# Nanobody design against [ribosomal protein bS18]-alanine N-acetyltransferase

Target, from bacteria: MEAGDIDEVLEIERESFPKPWTRPMFEGELKNPVAFSYTLTLRPREGVVEIGGYCVLWVVHGEGHILNIAVNPKYRGKGVATRLLSLMLALMKRNMVYEVFLEVRVSNEVARGLYRKFGFRESFVRKNYYGDEDAIVMVLDL

Starting nanobody, numbered sequentially along the chain: EVQLVESGGGVVQPGGSLRLSCVASRISLNLFAIAWYRQTPGNQRDWLATIFPRGSTAYADSVKGRFTVSRDNAKNTVYLQMNSLRPEDTALYYCRDIYGPYWGQGTLVTVSS

A model of the two together, with the target as the first chain:
Amino acid sequence: MEAGDIDEVLEIERESFPKPWTRPMFEGELKNPVAFSYTLTLRPREGVVEIGGYCVLWVVHGEGHILNIAVNPKYRGKGVATRLLSLMLALMKRNMVYEVFLEVRVSNEVARGLYRKFGFRESFVRKNYYGDEDAIVMVLDL
Amino acid sequence: EVQLVESGGGVVQPGGSLRLSCVASRISLNLFAIAWYRQTPGNQRDWLATIFPRGSTAYADSVKGRFTVSRDNAKNTVYLQMNSLRPEDTALYYCRDIYGPYWGQGTLVTVSS
């Protein structure tokens, strides 16, 4: 992810989350030494490059933390989330990560199902974390 | 929704010490990864330190050895102990839950003679 990607990322972010990350948050993570920010770019036709999805993750002392992952609505149902997650886990393995964490809304059955397919297990619940809903912390041992 | 409140900022001389506090409503901070950031005018927020739910900590190289993050579960508070302060540490300091967009309003630290 480059600074020039953030406008397109913010468009996707606003469509993906009830409380989206702000521009300063994405910009701050680009320079954060423990953060890795990636875009998956797609070429649907000649001369056109679009962001299919993006992620932000941290690697700290053998822990991996998936802070944000989203798929461009135009590319939902086309395996973009699976490709992003596979790339993130491969990066984490190369950086000696042994345990990976994420949080997800309880109601997000699609994301929870995807994470289970990758071997994430539900660890505990953060009550009322979103204000209107609980969060589930999911953990993967690498 | 989660609300985080920073406090403990002020004016201090170079070489001095200051302790910042991060207090949360409606959640137990011992279940969260809480990070400290700082921001100078015209710049983006810089990550400084994180305390994780299991008690492990991480620090940016710029503050390692001078700053210590800790948690007091009885007070539901995360602290940033800042020692050997330098003029370049002058900034607005924020605490954040690393998974969400939840920031406090910040607390100002000024290091000047």
């Amino acid at each position: 992810m480059e600074a020039g990607d953030i406008d397109e990322v913010l468009e996707i972010e606003r469509e993906s989350f009830p409380k989206p990350w702000t521009r300063p948050m994405f910009e701050g993570e680009l320079k954060n030494p423990v953060a890795f920010s990636y875009t998956l770019t797609l070429r649907p036709r000649e001369g056109v490059v679009e962001i299919g999805g993006y992620c932000v993750l941290w690697v700290v002392h053998g822990e991996g933390h998936i802070l944000n992952i989203a798929v461009n609505p135009k590319y939902r149902g086309k395996g973009v989330a699976t490709r992003l997650l596979s790339l993130m886990l491969a990066l984490m393995k190369r950086n000696m990560v042994y345990e990976v964490f994420l949080e997800v809304r309880v109601s997000n059955e699609v994301a929870r199902g995807l994470y289970r397919k990758f071997g994430f297990r539900e660890s505990f619940v953060r009550k009322n974390y979103y204000g209107d809903e609980d969060a589930i912390v999911m953990v993967l041992d690498l | 929704e989660v609300q985080l409140v920073e406090s403990g900022g002020g004016v201090v001389q170079p070489g001095g010490s200051l302790r910042l506090s991060c207090v949360a409503s409606r959640i137990s901070l011992n279940l969260f990864a809480i990070a400290w950031y700082r921001q100078t005018p015209g710049n983006q927020r810089d990550w400084l330190a994180t305390i994780f739910p299991r008690g492990s900590t991480a620090y940016a190289d710029s503050v390692k050895g001078r700053f210590t993050v800790s948690r007091d579960n009885a007070k539901n508070t995360v602290y940033l102990q800042m020692n050997s302060l330098r003029p370049e540490d002058t900034a607005l300091y924020y605490c954040r839950d690393i998974y969400g967009p939840y920031w406090g309003q910040g607390t100002l630290v000024t290091v000047s003679s």

All structures and binding effects here are computed rather than measured.

## CDR3 and its companion loops

The first variant combines T57I and Y99G. The backbone of binder Thr57 hydrogen-bonds to target His61, while binder Tyr99 hydrogen-bonds to target His65 and lies against Leu67, Leu102 and Glu103. Computed against the template (the best design so far), the outcome is strongly negative for binding. No reliable bound structure emerges. Removing such a well-connected ring is a plausible cause, though T57I may contribute.

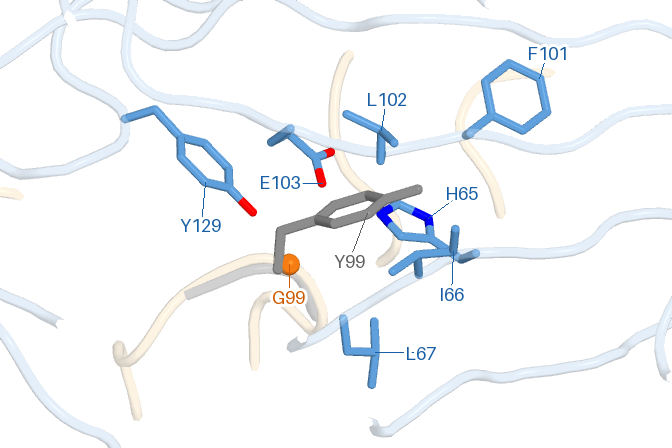
Y99G near target His65, Leu67 and Glu103, with the old side chain gray, the new one orange and target residues blue. Throughout, dashed lines are the polar contacts of just the one model drawn; only those that persist from model to model count as bonds in the text.

Next come F32Y, I34T and P101D. Binder Phe32 touches target Arg126 and Tyr129, binder Ile34 has no regular partner, and binder Pro101 meets target Lys19 and Met25. The bottom line is much poorer predicted binding, so the template stays. Again the model cannot settle on a complex. A short acid may suit the surface around target Met25 poorly, or Thr34 may weaken the nanobody's own core.

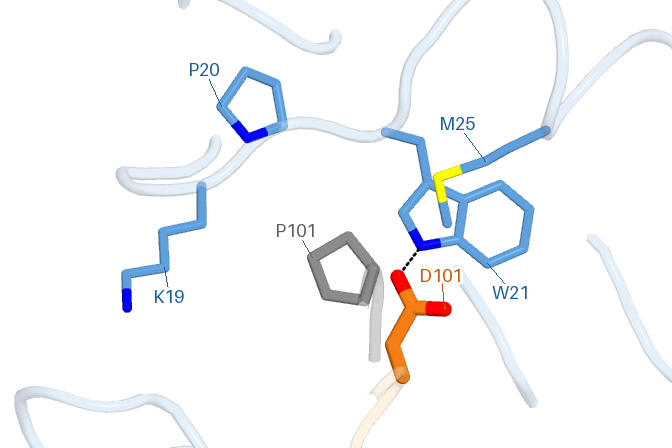
P101D beside target Lys19, Trp21 and Met25.

P53I and P101K replace two prolines, the first only grazing target Arg126 and the second resting on target Lys19 and Met25. Given these mutations, the variant is expected to far surpass the template in binding, and it becomes the new template. Binder Ile53 contacts target His65 and Phe101 and makes a backbone hydrogen bond to Glu63, plausibly using the amide hydrogen that proline lacks. Binder Lys101 extends along target Trp21 and Met25 and hydrogen-bonds to the Lys19 backbone. Either mutation, or both, could explain the gain.

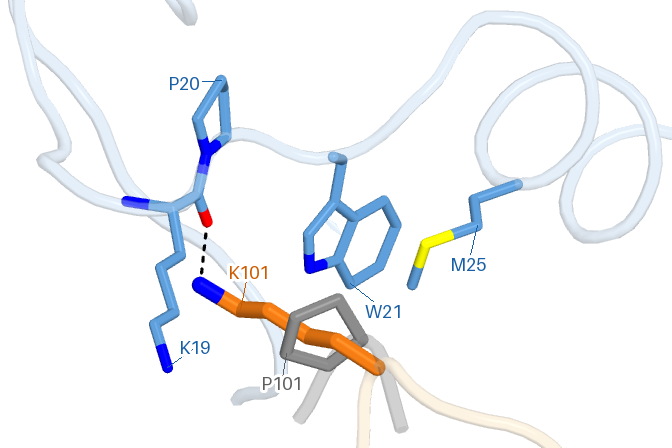
P101K beside target Lys19, Trp21 and Met25.

F32M, T50A and Y102F alter the binder residues that touch target Arg126 and Tyr129, Trp58, and Lys19, respectively. With these three, predicted binding improves, and all are carried forward. Binder Met32 keeps only target Arg126, Ala50 hardly reaches target Trp58, and Phe102 stays on target Lys19. Binder Ile27 also gains target Arg126, but the contacts offer no clear reason for the improvement.

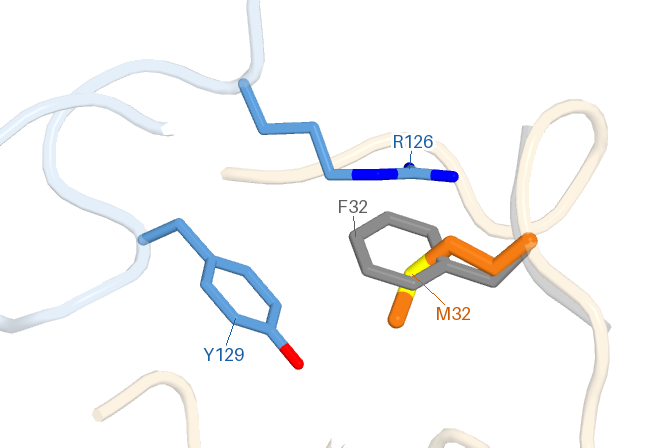
F32M near target Arg126 and Tyr129.

## CDR2 and the target's strands

Another variant carries F52Y, R54Y and I98M. Binder Phe52 covers target Trp58, Val60, Glu63 and His65, binder Arg54 forms a salt bridge with target Glu99, and binder Ile98 sits on target Trp58, His65 and Leu67. Think of this set as a large downgrade to predicted binding, which leaves the template unchanged. Tyr52 loses target Glu63 and His65, Tyr54 trades the salt bridge for a hydrogen bond, and Met98 keeps the same partners. Binder Trp47 also leaves target Val34 and Trp58, so the lost charge pair and looser packing may both matter.

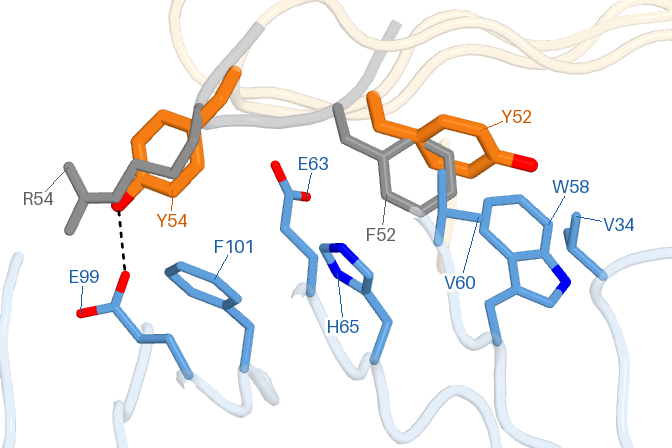
F52Y and R54Y among target Trp58, Val60, Glu63 and Glu99.

I53L, S56G and K101E come together. Binder Ile53 holds target Glu63, His65 and Phe101, binder Ser56 touches target His61, and binder Lys101 engages target Lys19, Trp21 and Met25. Where these mutations are made, computed affinity slips, and none is kept. Leu53 loses the backbone bond to target Glu63, and Gly56 gives up target His61. Glu101 loses target Trp21 and the bond to the Lys19 backbone, with no salt bridge in return. The cost may be spread across these losses.

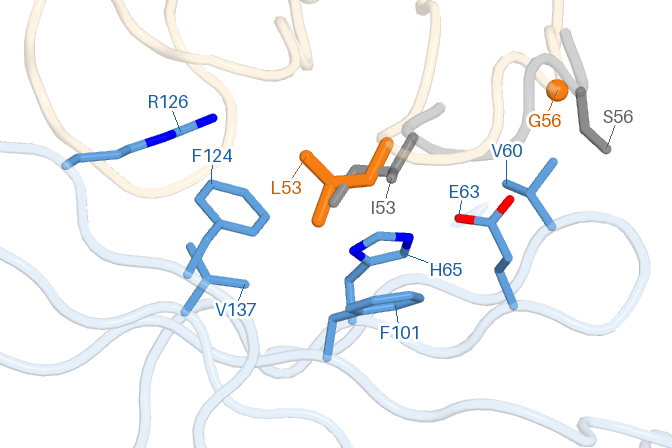
I53L and S56G near target Val60, Glu63, His65 and Phe101.

L31H accompanies I53K. Binder Leu31 leans on target Phe124 and bonds through its backbone to Arg126, while binder Ile53 lies against target His65 and Phe101. Modelled against the template, the pair is strongly negative for binding and is dropped. His31 loses target Phe124. Lys53 gains a salt bridge with target Glu103, but sits near the positive Arg126 and loses the backbone bond to Glu63. The new charge pair probably cannot offset the repulsion and lost contacts.

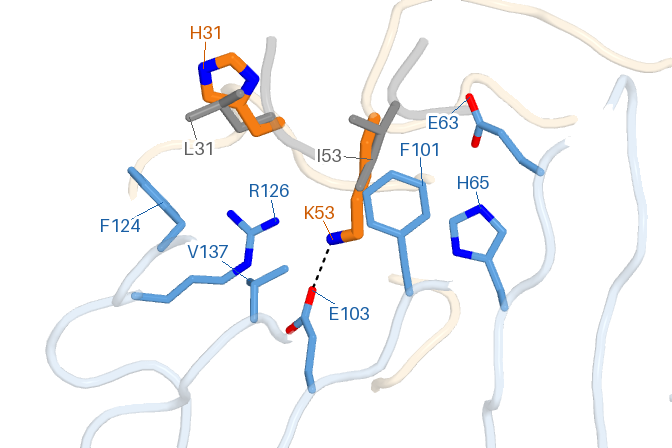
I53K and L31H near target Phe101, Glu103, Phe124 and Arg126.

I27L and F52W change binder Ile27, which touches target Arg126, and binder Phe52, on the target patch of Trp58, Val60, Glu63 and His65. The bottom line is far poorer computed binding, and the template stands. Both new residues keep their partners, with Leu27 adding target Tyr129 and Trp52 adding target Val34. The contacts alone do not explain this, although tryptophan may be too bulky to sit comfortably here.

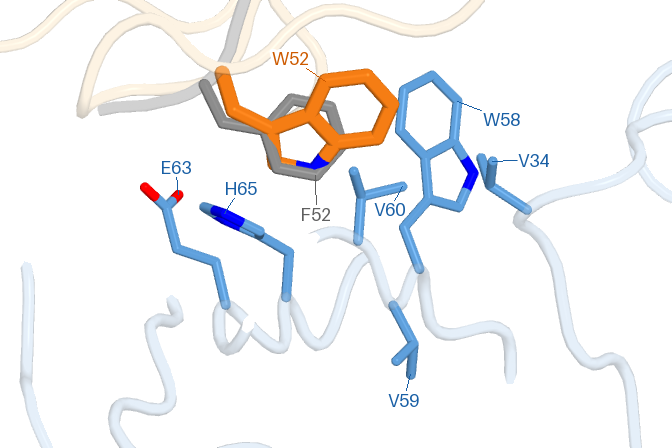
F52W against target Val34, Trp58, Val60 and His65.

F52K and I53H replace neighboring hydrophobic binder residues that together cover target Trp58, Val60, His65 and Phe101. Given both, the variant is expected to fall far short of the template in binding, and it is set aside. The model finds no dependable placement for the binder. Burying a charge and a polar ring against this largely nonpolar surface is likely costly.

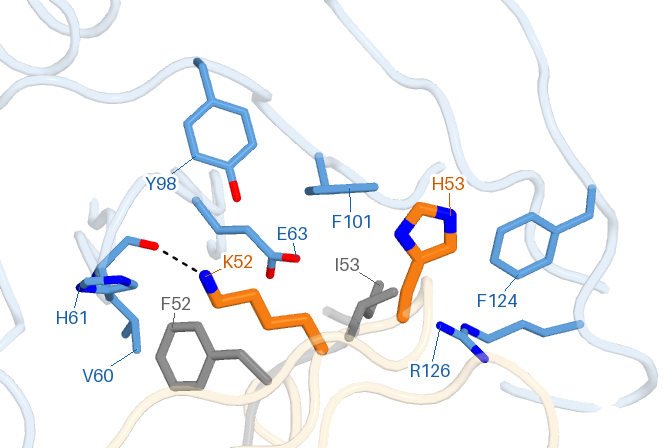
F52K and I53H near target Val60, Glu63 and Phe101.

M32Y is paired with F52L. Binder Met32 contacts target Arg126, and binder Phe52 spans target Trp58, Val60, Glu63 and His65. With this pair, modelled binding improves, making the variant the new template. Tyr32 stays on target Arg126, and Leu52 retains all its partners but His65. Binder Glu1 gains a backbone bond to target Tyr129, and binder Arg54 settles against target Glu63. An aromatic ring may suit the flat, charged end of arginine, but neither mutation is tested alone.

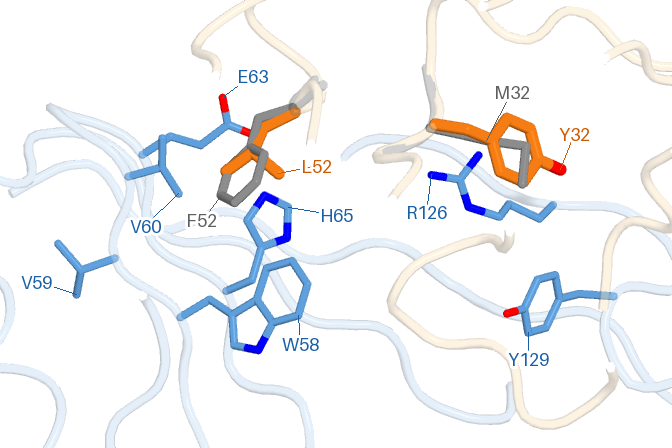
F52L and M32Y with target Trp58, Val60, Glu63 and Arg126.

## Contacts across the three loops

T57N comes with Y99F. Binder Thr57 makes a backbone bond to target His61, and binder Tyr99 hydrogen-bonds to target His65 and the Phe101 backbone while touching Leu67, Leu102 and Glu103. Think of these as a major downgrade to expected binding, with neither retained. Asn57 preserves the backbone bond. Phe99 loses both hydrogen bonds and target Leu67, and now contacts target Tyr129. This suggests that the tyrosine hydroxyl anchors the ring, though an effect of Asn57 cannot be excluded.

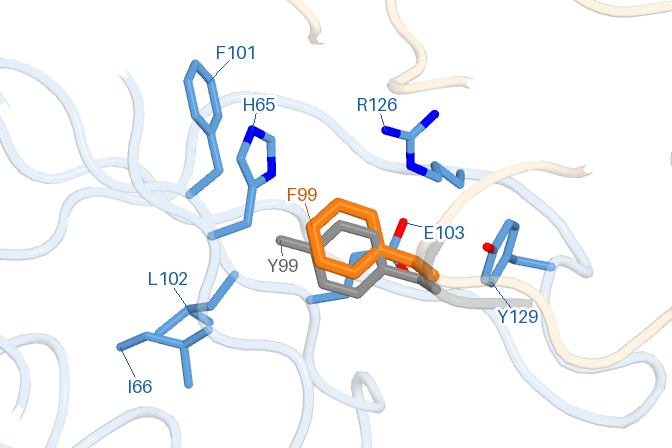
Y99F among target His65, Phe101, Glu103 and Tyr129.

L52F and F102Y restore two starting residues, replacing binder Leu52 on target Trp58, Val60 and Glu63, and binder Phe102 on target Lys19. Where both are made, predicted affinity is roughly preserved, so the template stays. Phe52 regains target His65, while Tyr102 only brushes target Lys19. Unless opposing effects cancel, both positions appear to accept either residue.

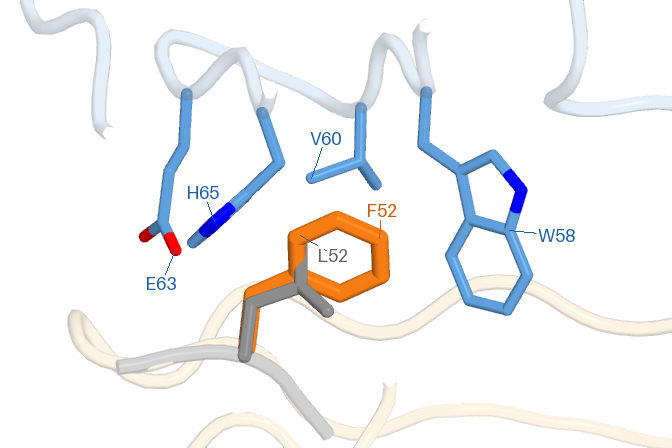
L52F against target Trp58, Val60, Glu63 and His65.

A further variant joins I53F, T57K and K101W. Binder Ile53 contacts target Glu63, His65 and Phe101, binder Thr57 bonds to target His61, and binder Lys101 lies along target Lys19, Trp21 and Met25. Computed against the template, the result is sharply negative for binding, and the set is discarded. Phe53 adds target Arg126, and Lys57 keeps the backbone bond. Trp101 abandons target Trp21, Met25 and the bond to Lys19, reaching Tyr129 and Tyr130 instead. That relocation is the most visible suspect, though not an isolated one.

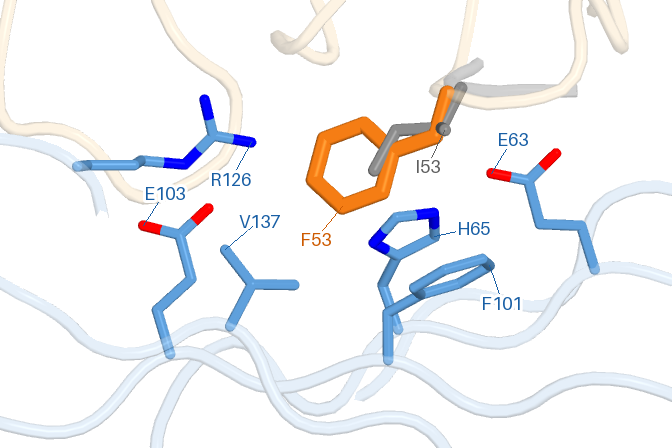
I53F near target His65, Phe101 and Arg126.

L31K, A33G and S56Q alter binder Leu31 on target Phe124 and Arg126, binder Ala33 at the fringe of target His65, and binder Ser56 on target Val60 and His61. The bottom line is that predicted binding is about unaffected, and the template remains. Lys31 keeps both partners, probably using its hydrocarbon stem against target Phe124. Gly33 has no lasting contact, while Gln56 adds target Glu63 and a hydrogen bond to target Tyr98 without evident net benefit.

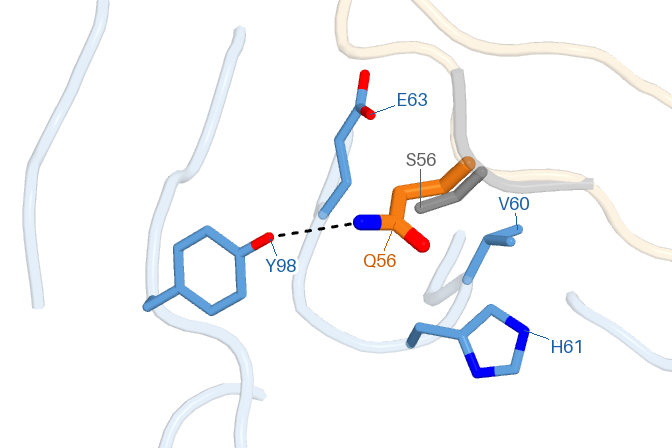
S56Q near target Val60, His61, Glu63 and Tyr98.

L31M and L52W replace two binder leucines, one on target Phe124 and Arg126, the other on target Trp58, Val60 and Glu63. Given these mutations, the variant is expected to bind far less well than the template, and it is not adopted. Met31 keeps its contacts, and Trp52 again reaches target Val34. However, binder Arg54 loses its packing against target Glu63 and Phe101, and binder Thr57 loses its bond to target His61. The large ring plausibly pushes CDR2 out of place.

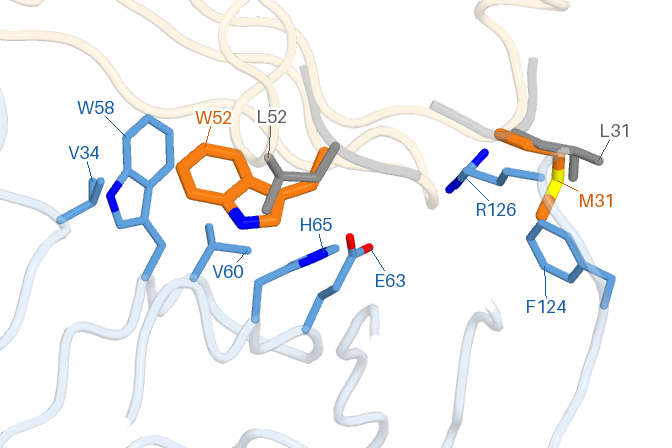
L52W and L31M with target Val34, Trp58, Val60 and Phe124.

Y59L is combined with D97V. Binder Tyr59 has no persistent target contact, while binder Asp97 hydrogen-bonds to target Tyr129 and lies near the similarly charged Glu103. With both mutations, computed binding weakens greatly, and the template is kept. Val97 removes the repulsion and still touches target Tyr129, but loses the hydrogen bond, and binder Glu1 releases that tyrosine too. The bond may outweigh the repulsion, or Leu59, still away from the target, may disturb the nanobody's fold.

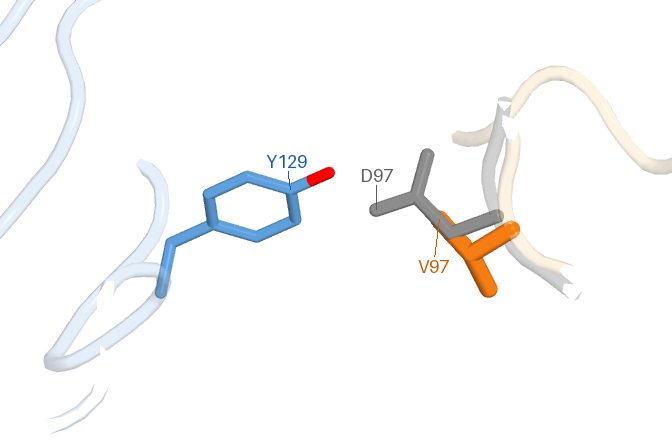
D97V beside target Tyr129.

## The whole interface

The best design carries F32Y, T50A, F52L, P53I, P101K and Y102F. It has a confidently modelled interface and is predicted to bind far better than the start.

Final sequence: EVQLVESGGGVVQPGGSLRLSCVASRISLNLYAIAWYRQTPGNQRDWLAAILIRGSTAYADSVKGRFTVSRDNAKNTVYLQMNSLRPEDTALYYCRDIYGKFWGQGTLVTVSS

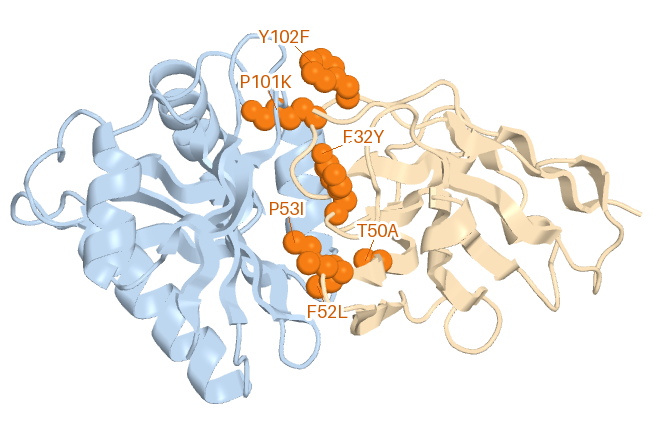
The final complex, with the target pale blue, the binder pale orange and side chains that differ from the start as orange spheres.

Since mutations always come in groups, preferences at single positions are inferences. In CDR2, the predictions favor leucine or phenylalanine at binder position 52, over target Trp58 and Val60, and isoleucine at 53, against target His65 and Phe101. They also favor keeping binder Arg54 paired with target Glu99, and Thr57 beside target His61.

In CDR3, the favored arrangement has Asp97 bonded to target Tyr129, Ile98 on target Trp58 and Leu67, and Tyr99 with its hydroxyl available to target His65 and the Phe101 backbone. Position 101 does best with lysine, long enough to cover target Trp21 and Met25 while bonding to the Lys19 backbone. Elsewhere, the best design places Tyr32 on target Arg126 and framework Trp47 on target Val34 and Trp58. Binder positions 31, 33, 56 and 102 appear to allow some variety.

The predictions argue against tryptophan, tyrosine or lysine at binder position 52, against polar or aromatic replacements for Ile53, against acids or tryptophan at 101, and against giving up the hydrogen bonds at 97 and 99. Overall, they favor well-fitted hydrophobic side chains held by specific polar contacts over added bulk.